# Editing a minibinder against an SCP2 sterol-binding domain

The target is an SCP2 sterol-binding domain-containing protein from Bacillota.

Target sequence: MSEVKHTIDTMNATIKENPALVKGIEAVYQFHVKDDHPDTFQFVLRGEDSYIAEGAKEKADCILHIKADHFIKLAKGTLKGTTAFLSGKLKIEGEIGMAIKLESILSRINHKLQT

Starting binder sequence: SPRERYVSLALTVLAALVIVAKEQGLSERFIESIKSVAREIIDEGVVTRRHLRKIKRFVKRVGAENVKRAIRKYFGELLNEEDYRQIDEIMTVV

A model of the two together, with the target as the first chain:
């Protein structure tokens, strides 16, 4: 199991147990994670029905391209989304503002996991 | 650290500048100039007076209220009141 897959599974379980963490946004974020297998994941944010899954089953509102090691840092909060975007480590197709709002959700997840 | 936090806030302002500049349809050359300052700050690990002068000019070009609105809209959950005070200092350089 890749570190990316493990990270995704942990976040998915956290969201399922704590749907309030994803409050404030309804969107489908599609990640293309370079150097990972499988390389495509979707964060489907729909309140109580939110989930993270492999593949591209849903229509994406925002598509994000990132290398596996940077994805891990982003998900754990050691790389800020703004820094990744501005430095070119994170490529965004779609509204940049929507991608920034995902950072709030990742922050909530990381805070919950630390408590 | 306070230094790392200040760098983070400067990069937040620069990201908001990119968002606002794109919304206003400003040139790709202008947007690249914003990103260039961001890369300098990232590489150097500090925010210099030269960086702050460039940020002030960008803010003047796109409008300080537009930048503040974007920051509250997209970054607000990540920021506390002291952060907003420092962002105001970064944007206005009084």
């Amino acid at each position: 199991m890749s570190e990316v897959k493990h990270t995704i599974d942990t976040m998915n379980a956290t969201i399922k147990e704590n749907p309030a963490l994803v409050k404030g946004i309804e969107a489908v974020y599609q990640f293309h994670v370079k150097d990972d297998h499988p390389d495509t994941f979707q964060f489907v944010l729909r309140g109580e029905d939110s989930y993270i899954a492999e593949g591209a089953k849903e229509k994406a509102d925002c598509i994000l391209h990132i290398k596996a090691d940077h994805f891990i840092k982003l998900a754990k909060g050691t790389l800020k989304g703004t820094t990744a975007f501005l430095s070119g480590k994170l490529k965004i197709e779609g509204e940049i503002g929507m991608a920034i709002k995902l950072e709030s959700i990742l922050s909530r997840i990381n805070h919950k996991l630390q408590t | 650290s306070p230094r790392e936090r200040y760098v983070s806030l400067a990069l937040t302002v620069l990201a908001a500048l990119v968002i606002v500049a794109k919304e206003q349809g400003l040139s790709e050359r202008f947007i690249e100039s914003i990103k260039s300052v961001a890369r300098e700050i990232i590489d150097e690990g500090v925010v210099t007076r030269r960086h702050l002068r460039k940020i002030k000019r960008f803010v003047k070009r796109v409008g300080a209220e537009n930048v503040k609105r974007a920051i509250r809209k997209y970054f607000g959950e990540l920021l506390n009141e002291e952060d907003y005070r420092q962002i105001d200092e970064i944007m206005t350089v009084v």

All structures and binding outcomes here are predictions, with no laboratory measurement behind them.

## Round 1: Lys35→Leu

With Lys35→Leu in the binder's second helix, computed binding goes up, and the variant replaces the start as the incumbent, the best design so far. The lysine only grazes target Phe85, whereas the leucine rests against target Leu86. Both target residues are hydrophobic, so a nonpolar side chain probably suits this patch better than a charged one.

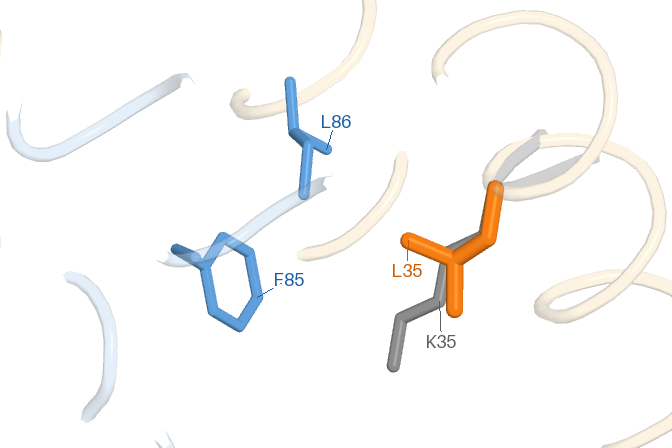
Lys35→Leu beside target Phe85 and Leu86, with the old side chain gray, the new one orange and target residues blue. These views use one predicted model apiece and draw its polar contacts as dashes; some don't hold up in repeat predictions, and the text doesn't count them.

## Round 2: Leu35→Met

Leu35→Met, at the same position, leaves computed binding about level, and the incumbent keeps its leucine. Methionine lies against target Leu86 too, suggesting that either a branched or an unbranched hydrophobic side chain can serve here.

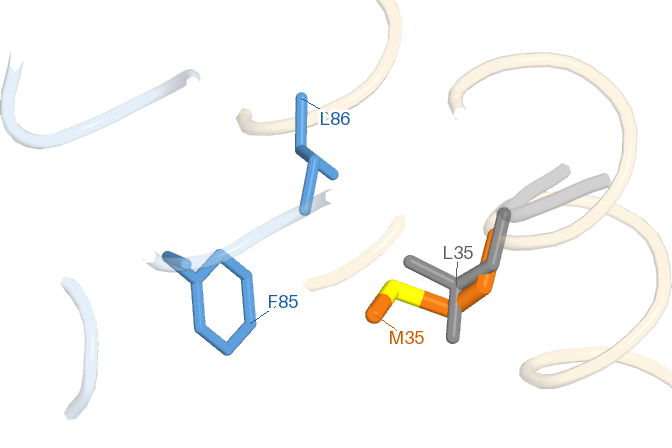
Leu35→Met beside target Phe85 and Leu86.

## Round 3: Lys22→Thr

Lys22→Thr, in the binder's first helix, is inferior by the score and is dropped. Lysine leans on target Ile96, which threonine hardly reaches. Although lysine ends in a charge, its long hydrocarbon stem can cover a hydrophobic neighbour, and losing that cover may be part of the cost.

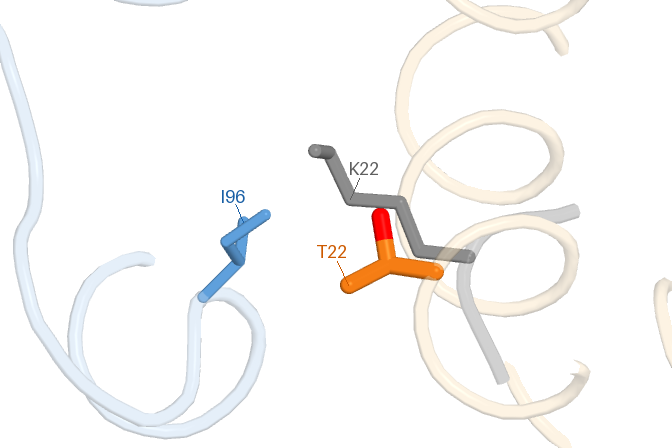
Lys22→Thr next to target Ile96.

## Round 4: Ser8→Asp/Phe75→Tyr

The pair Ser8→Asp/Phe75→Tyr is superior by the score, and both edits join Leu35 in the incumbent. In the binder's first helix, Ser8 has no lasting target contact, while Asp8 brushes the oppositely charged target Lys80. In the fourth helix, Tyr75 keeps phenylalanine's contacts with target Thr82 and Ile100 and adds a hydrogen bond to Thr82. Binder Tyr74 also settles against Ile100. Since the edits arrive together, neither can take the credit alone.

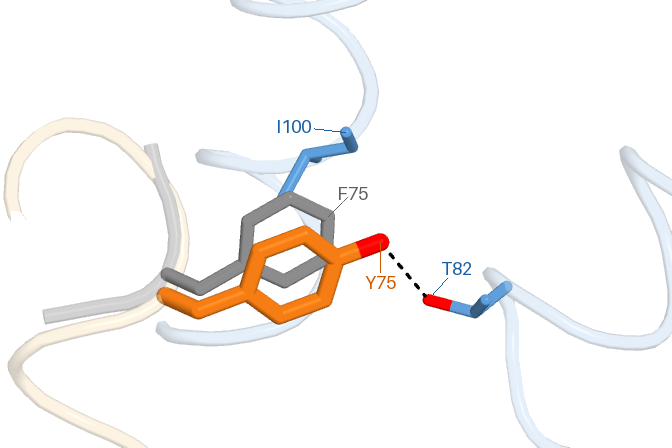
Phe75→Tyr with target Thr82 and Ile100.

## Round 5: Val46→Arg

Computed binding scarcely moves with Val46→Arg, in a binder loop, so the incumbent stands. Neither side chain engages the target consistently, which may be why the added charge is tolerated. Binder Tyr75 loses its close fit against target Thr82, at no evident cost.

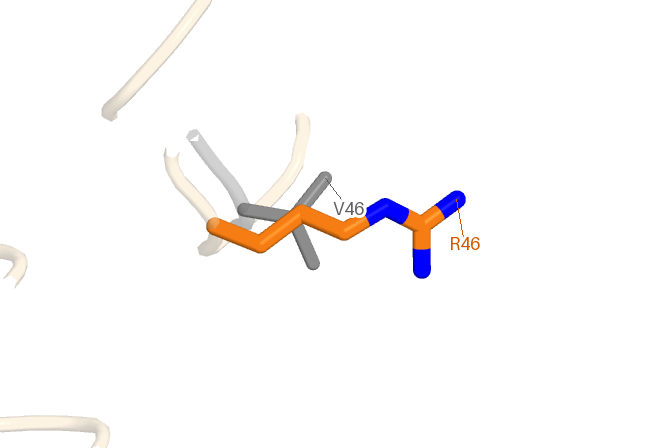
Val46→Arg, with no target residue near enough to draw.

## Round 6: Tyr74→Phe

Tyr74→Phe, in the binder's fourth helix, roughly ties with the incumbent and is not adopted. Both rings lie over target Gly97 and Ile100, and phenylalanine also meets target Lys101. Glycine's lack of a side chain lets a flat ring approach the backbone, and the tyrosine hydroxyl appears dispensable.

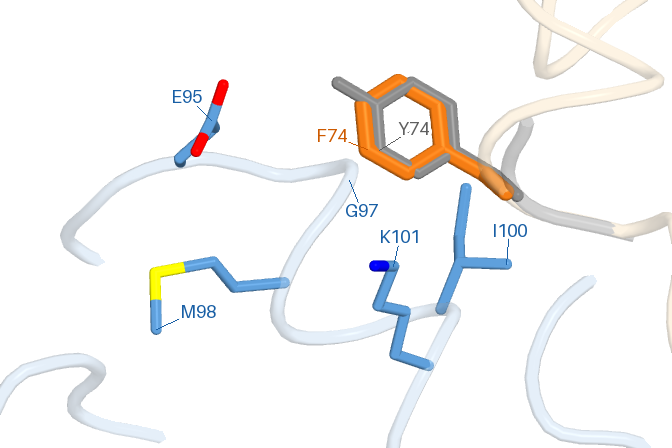
Tyr74→Phe among target Glu95, Gly97, Met98, Ile100 and Lys101.

## Round 7: Ala38→Trp/Glu77→Gln

With Ala38→Trp/Glu77→Gln, computed binding goes down sharply, and both edits are discarded. In the incumbent, Ala38 of the second helix sits against target Leu86, and Glu77 of the fourth forms a salt bridge with target Arg108. The variant cannot be placed reliably on the target, so its contacts are unknown. Tryptophan may be too bulky for alanine's space, and glutamine lacks the charge for a salt bridge; either or both could be responsible.

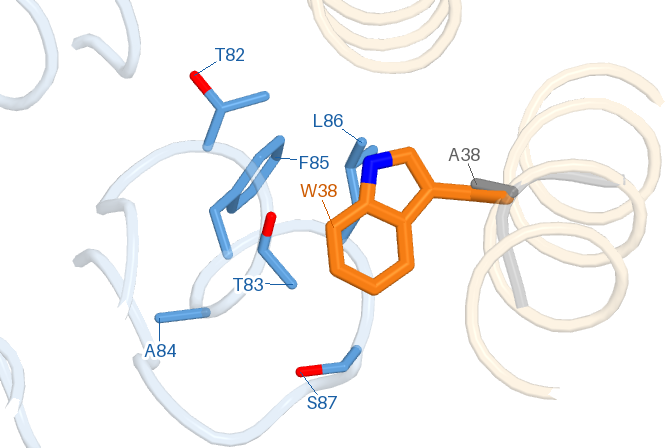
Ala38→Trp, overlaid on the incumbent's pose, with target Thr82 through Ser87.

## Round 8: Arg39→His

Arg39→His, in the binder's second helix, proves inferior by the score, and arginine stays. Arginine only skims target Leu86, while histidine makes a hydrogen bond to that residue's backbone. The contacts do not explain the decline. In general, a new hydrogen bond need not be a net gain, because its partners give up bonds to water.

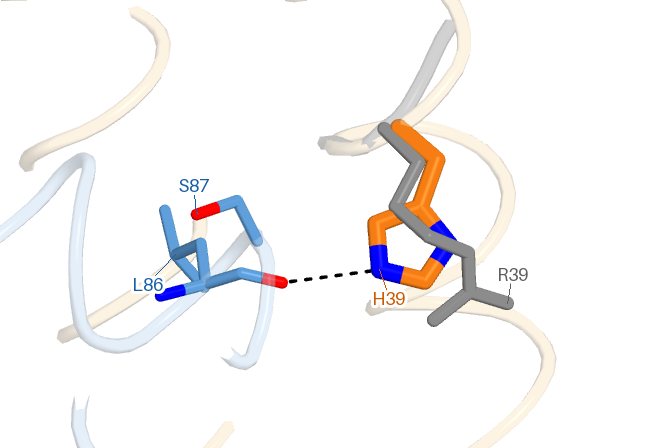
Arg39→His near target Leu86 and Ser87.

## Round 9: Val59→Ile

Val59→Ile makes no appreciable difference to computed binding, and the incumbent is retained. This position in the binder's third helix has no persistent target contact with either residue, so one extra carbon probably matters little to the interface.

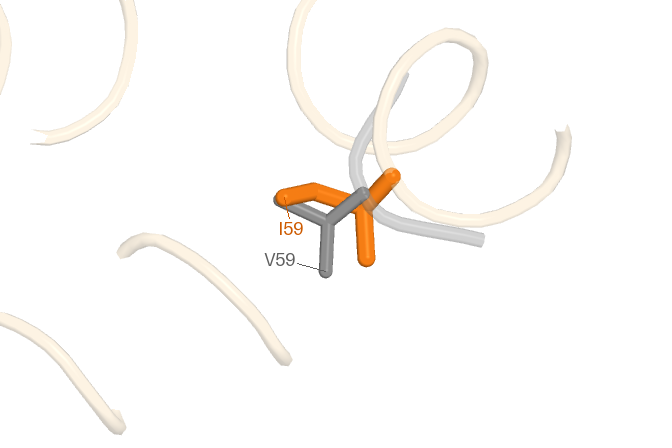
Val59→Ile, with no target residue within drawing range.

## Round 10: Tyr75→Pro

After Tyr75→Pro, computed binding goes down, and the edit is set aside. Proline gives up tyrosine's hydrogen bond to target Thr82 and its fit against Thr82 and Ile100. Binder Leu78 also parts from target Glu103, and binder Arg5 comes near the likewise positive target Lys80. Proline lacks the backbone hydrogen used in helical bonding, so it may disturb the fourth helix beyond its own position.

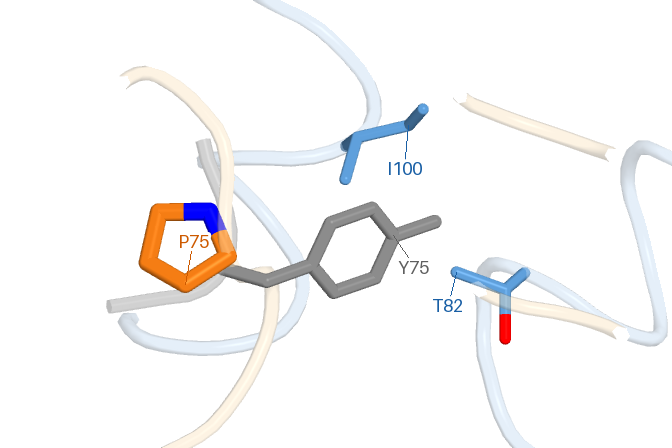
Tyr75→Pro with target Thr82 and Ile100.

## Round 11: Lys73→Gln

Lys73→Gln, in the binder's fourth helix, is about even by the score, leaving the incumbent in place. Both side chains make glancing contact with target Lys101, and binder Tyr75 no longer nestles against target Thr82. Removing a positive charge near a target lysine might seem helpful, but the contact is perhaps too marginal to matter.

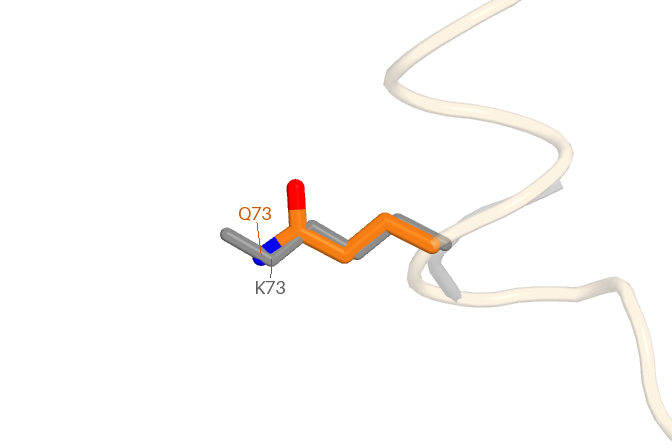
Lys73→Gln, with no target residue close enough to show.

## Round 12: Lys22→Phe/Ala38→Gln

The combination Lys22→Phe/Ala38→Gln is far inferior by the score and is not kept. The incumbent sets Lys22 against target Ile96 and Ala38 against target Leu86, but the variant's placement is too uncertain to assign contacts. As in round 7, a larger residue at binder position 38 accompanies a large loss. Crowding is plausible, though neither round separates that edit from its partner.

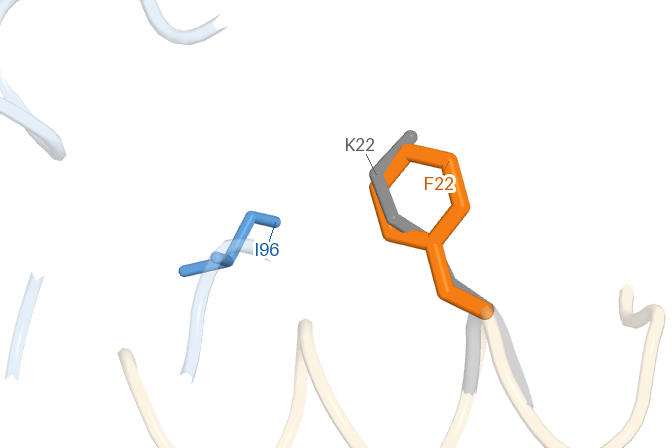
Lys22→Phe, superimposed on the incumbent's pose, beside target Ile96.

## Round 13: Asp8→Asn/Ile42→Val

Asp8→Asn/Ile42→Val sends computed binding steeply down, so the incumbent holds. Binder Asp8 lightly contacts target Lys80, and Ile42, in the second helix, spans target Thr83, Leu86 and Ser87. No dependable arrangement emerges for the variant complex. Both edits look conservative, yet one removes a complementary charge and the other trims a well-engaged side chain. Their shares in the loss cannot be separated.

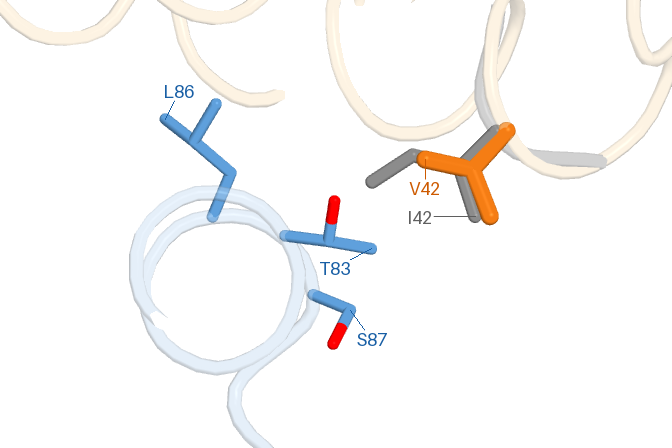
Ile42→Val, overlaid on the incumbent's pose, with target Thr83, Leu86 and Ser87.

## Round 14: Lys22→Met

Computed binding goes down with Lys22→Met, and lysine remains. Methionine rests on target Ile96 as lysine does, so the contacts offer no explanation. Threonine and methionine both lack lysine's positive charge, which hints that the charge contributes something beyond reach.

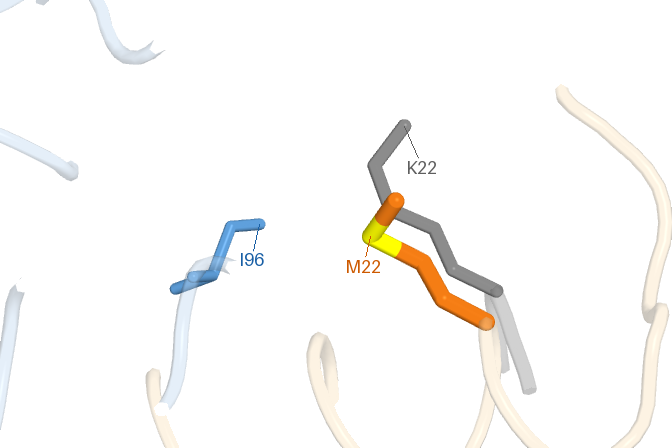
Lys22→Met next to target Ile96.

## Round 15: Leu11→Asn/Leu14→Tyr

Leu11→Asn/Leu14→Tyr, both in the binder's first helix, comes out inferior by the score and is left behind. Asn11 retains leucine's contact with target Leu86, and Tyr14 turns a faint contact with that residue into a fuller one. Binder Ala15, however, loses its hold on Leu86. A polar amide may be a poor partner for this hydrophobic surface, or the larger ring may shift the helix.

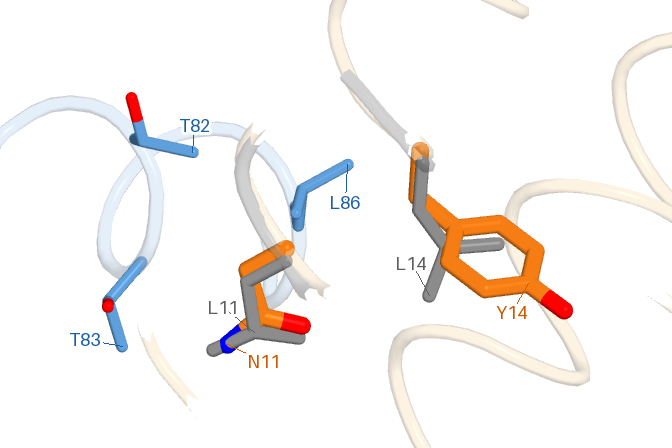
Leu11→Asn/Leu14→Tyr with target Thr82, Thr83 and Leu86.

## Round 16: Tyr75→Val

With Tyr75→Val, computed binding goes up, and the new incumbent carries Asp8, Leu35 and Val75. Tyrosine fits against target Thr82 and Ile100 and hydrogen-bonds to Thr82, whereas valine merely grazes Ile100. Elsewhere, binder Ala15 gains contact with target Thr82, and binder Ile19 with target Gly97. Against that, binder Leu35 and Tyr74 ease away from target Leu86 and Ile100, respectively, and binder Arg5 approaches the like charge of target Lys80.

The smaller side chain may let the first helix seat more closely, although these mixed changes do not settle the cause. Proline is also small, but its backbone constraints could outweigh any such benefit.

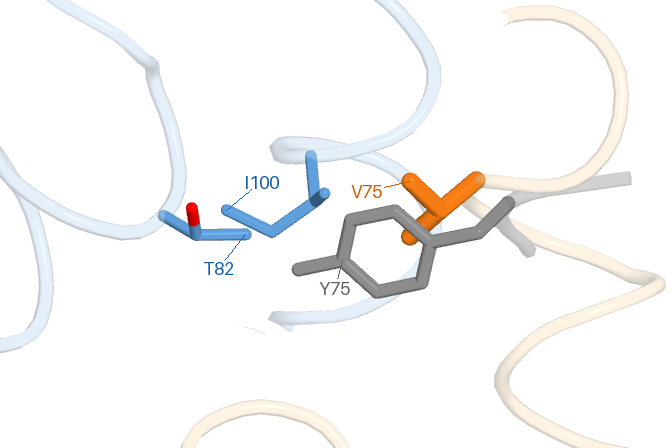
Tyr75→Val with target Thr82 and Ile100.

## Round 17: Gly76→Ala/Leu79→Arg

Gly76→Ala/Leu79→Arg is inferior by the score by a wide margin, and neither edit is retained. In the binder's fourth helix, Ala76 just reaches target Ser104, where glycine has no regular contact. Loop position 79 stays unengaged with either residue.

Binder Ile19 loses target Gly97, and binder Ile42 loses target Leu86. Meanwhile, binder Leu35 and Tyr74 pick up target Leu86 and Lys101, respectively, and binder Arg5 withdraws from target Lys80. Such scattered changes suggest a less favorable seating of the whole binder, which either edit could cause.

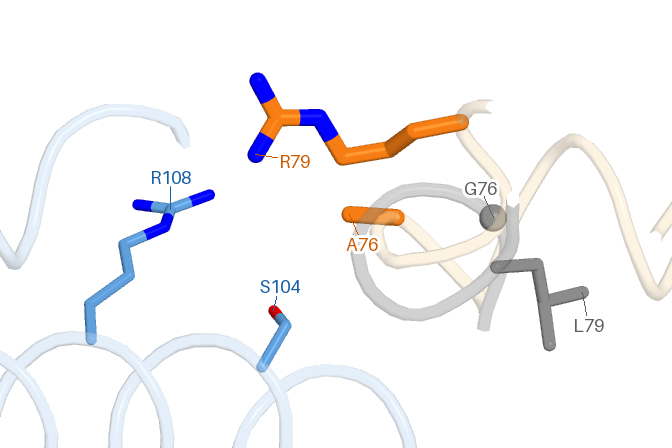
Gly76→Ala/Leu79→Arg near target Ser104 and Arg108.

## Round 18: Ile19→Val

Ile19→Val, in the binder's first helix, takes computed binding far down, and isoleucine stays. Isoleucine covers target Ile96 and Gly97, while valine, one carbon smaller, holds only Ile96. Binder Tyr74 also trades target Met98 for Ile100, and binder Glu77 loses its fit against target Ser104. Isoleucine's extra reach seems to help position the fourth helix as well as the first.

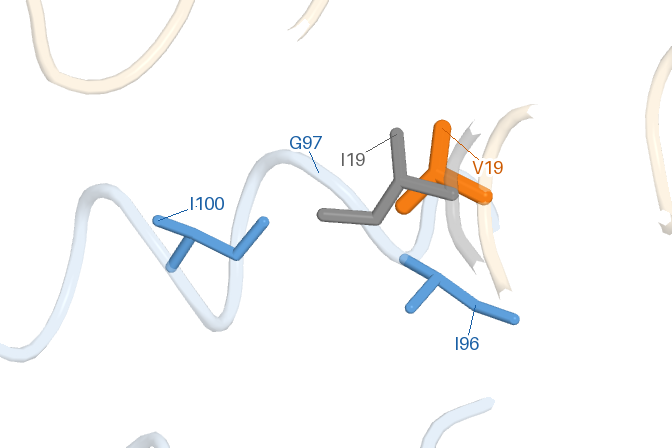
Ile19→Val with target Ile96, Gly97 and Ile100.

## Round 19: Lys73→Gly

Lys73→Gly is greatly inferior by the score, so the incumbent is unchanged. Both residues only skirt target Lys101, and that contact does not explain the loss. Binder Tyr74 loses target Met98, while binder Leu35 and Leu78 gain target Leu86 and Ser104, respectively. Glutamine is tolerated here in round 11, on an earlier incumbent, so lost charge is a less likely cause than flexible glycine loosening the fourth helix.

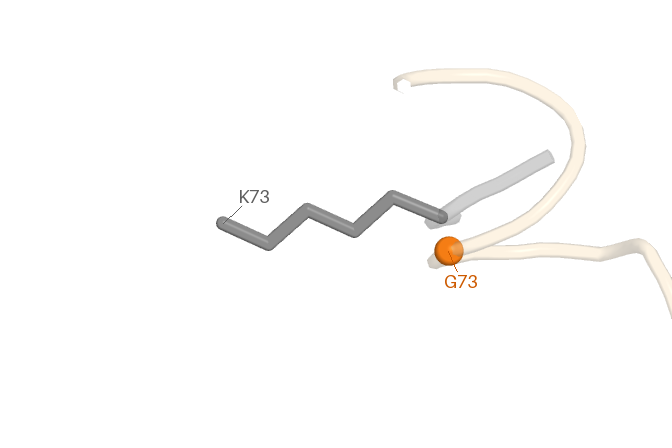
Lys73→Gly, with no target residue near enough to include.

## The final design and what the predictions favor

The best design overall is the round 16 variant, which differs from the start by Ser8→Asp/Lys35→Leu/Phe75→Val. It is far superior to the start by the score, and its interface is predicted with confidence.

Final binder sequence: SPRERYVDLALTVLAALVIVAKEQGLSERFIESILSVAREIIDEGVVTRRHLRKIKRFVKRVGAENVKRAIRKYVGELLNEEDYRQIDEIMTVV

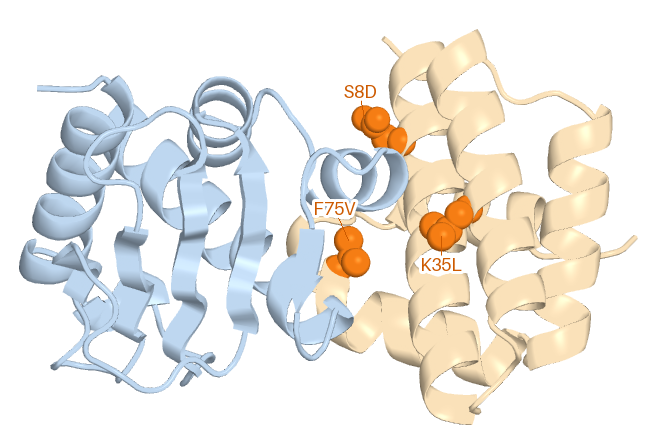
The whole final complex, with the target pale blue, the binder pale orange and side chains that differ from the start as orange spheres.

The predictions favor nonpolar cover for the target's helical patch around Leu86. Binder Leu11, Ala15, Ala38 and Ile42 gather on that residue, and binder Val18 meets target Phe85. At binder position 35, leucine is preferred to lysine and methionine does about as well, although Leu35's close contact does not persist in the final model. Keeping position 11 hydrophobic, 38 small, 42 as isoleucine and 8 acidic looks prudent, on evidence from paired edits only.

Around target Ile96 and Gly97, the predictions favor isoleucine over valine at binder position 19, and lysine over threonine or methionine at 22. In the binder's fourth helix, either tyrosine or phenylalanine serves at 74, while valine outranks tyrosine at 75 despite contacting the target less. Binder Glu77 supplies a negative partner for target Arg108, and binder Leu78 lies against target Glu103, though neither is tested alone.

The predictions argue against glycine at binder position 73 and proline at 75, both liable to weaken a helix. They also caution against shortening the interface isoleucines or adding bulk at binder position 38, next to target Leu86.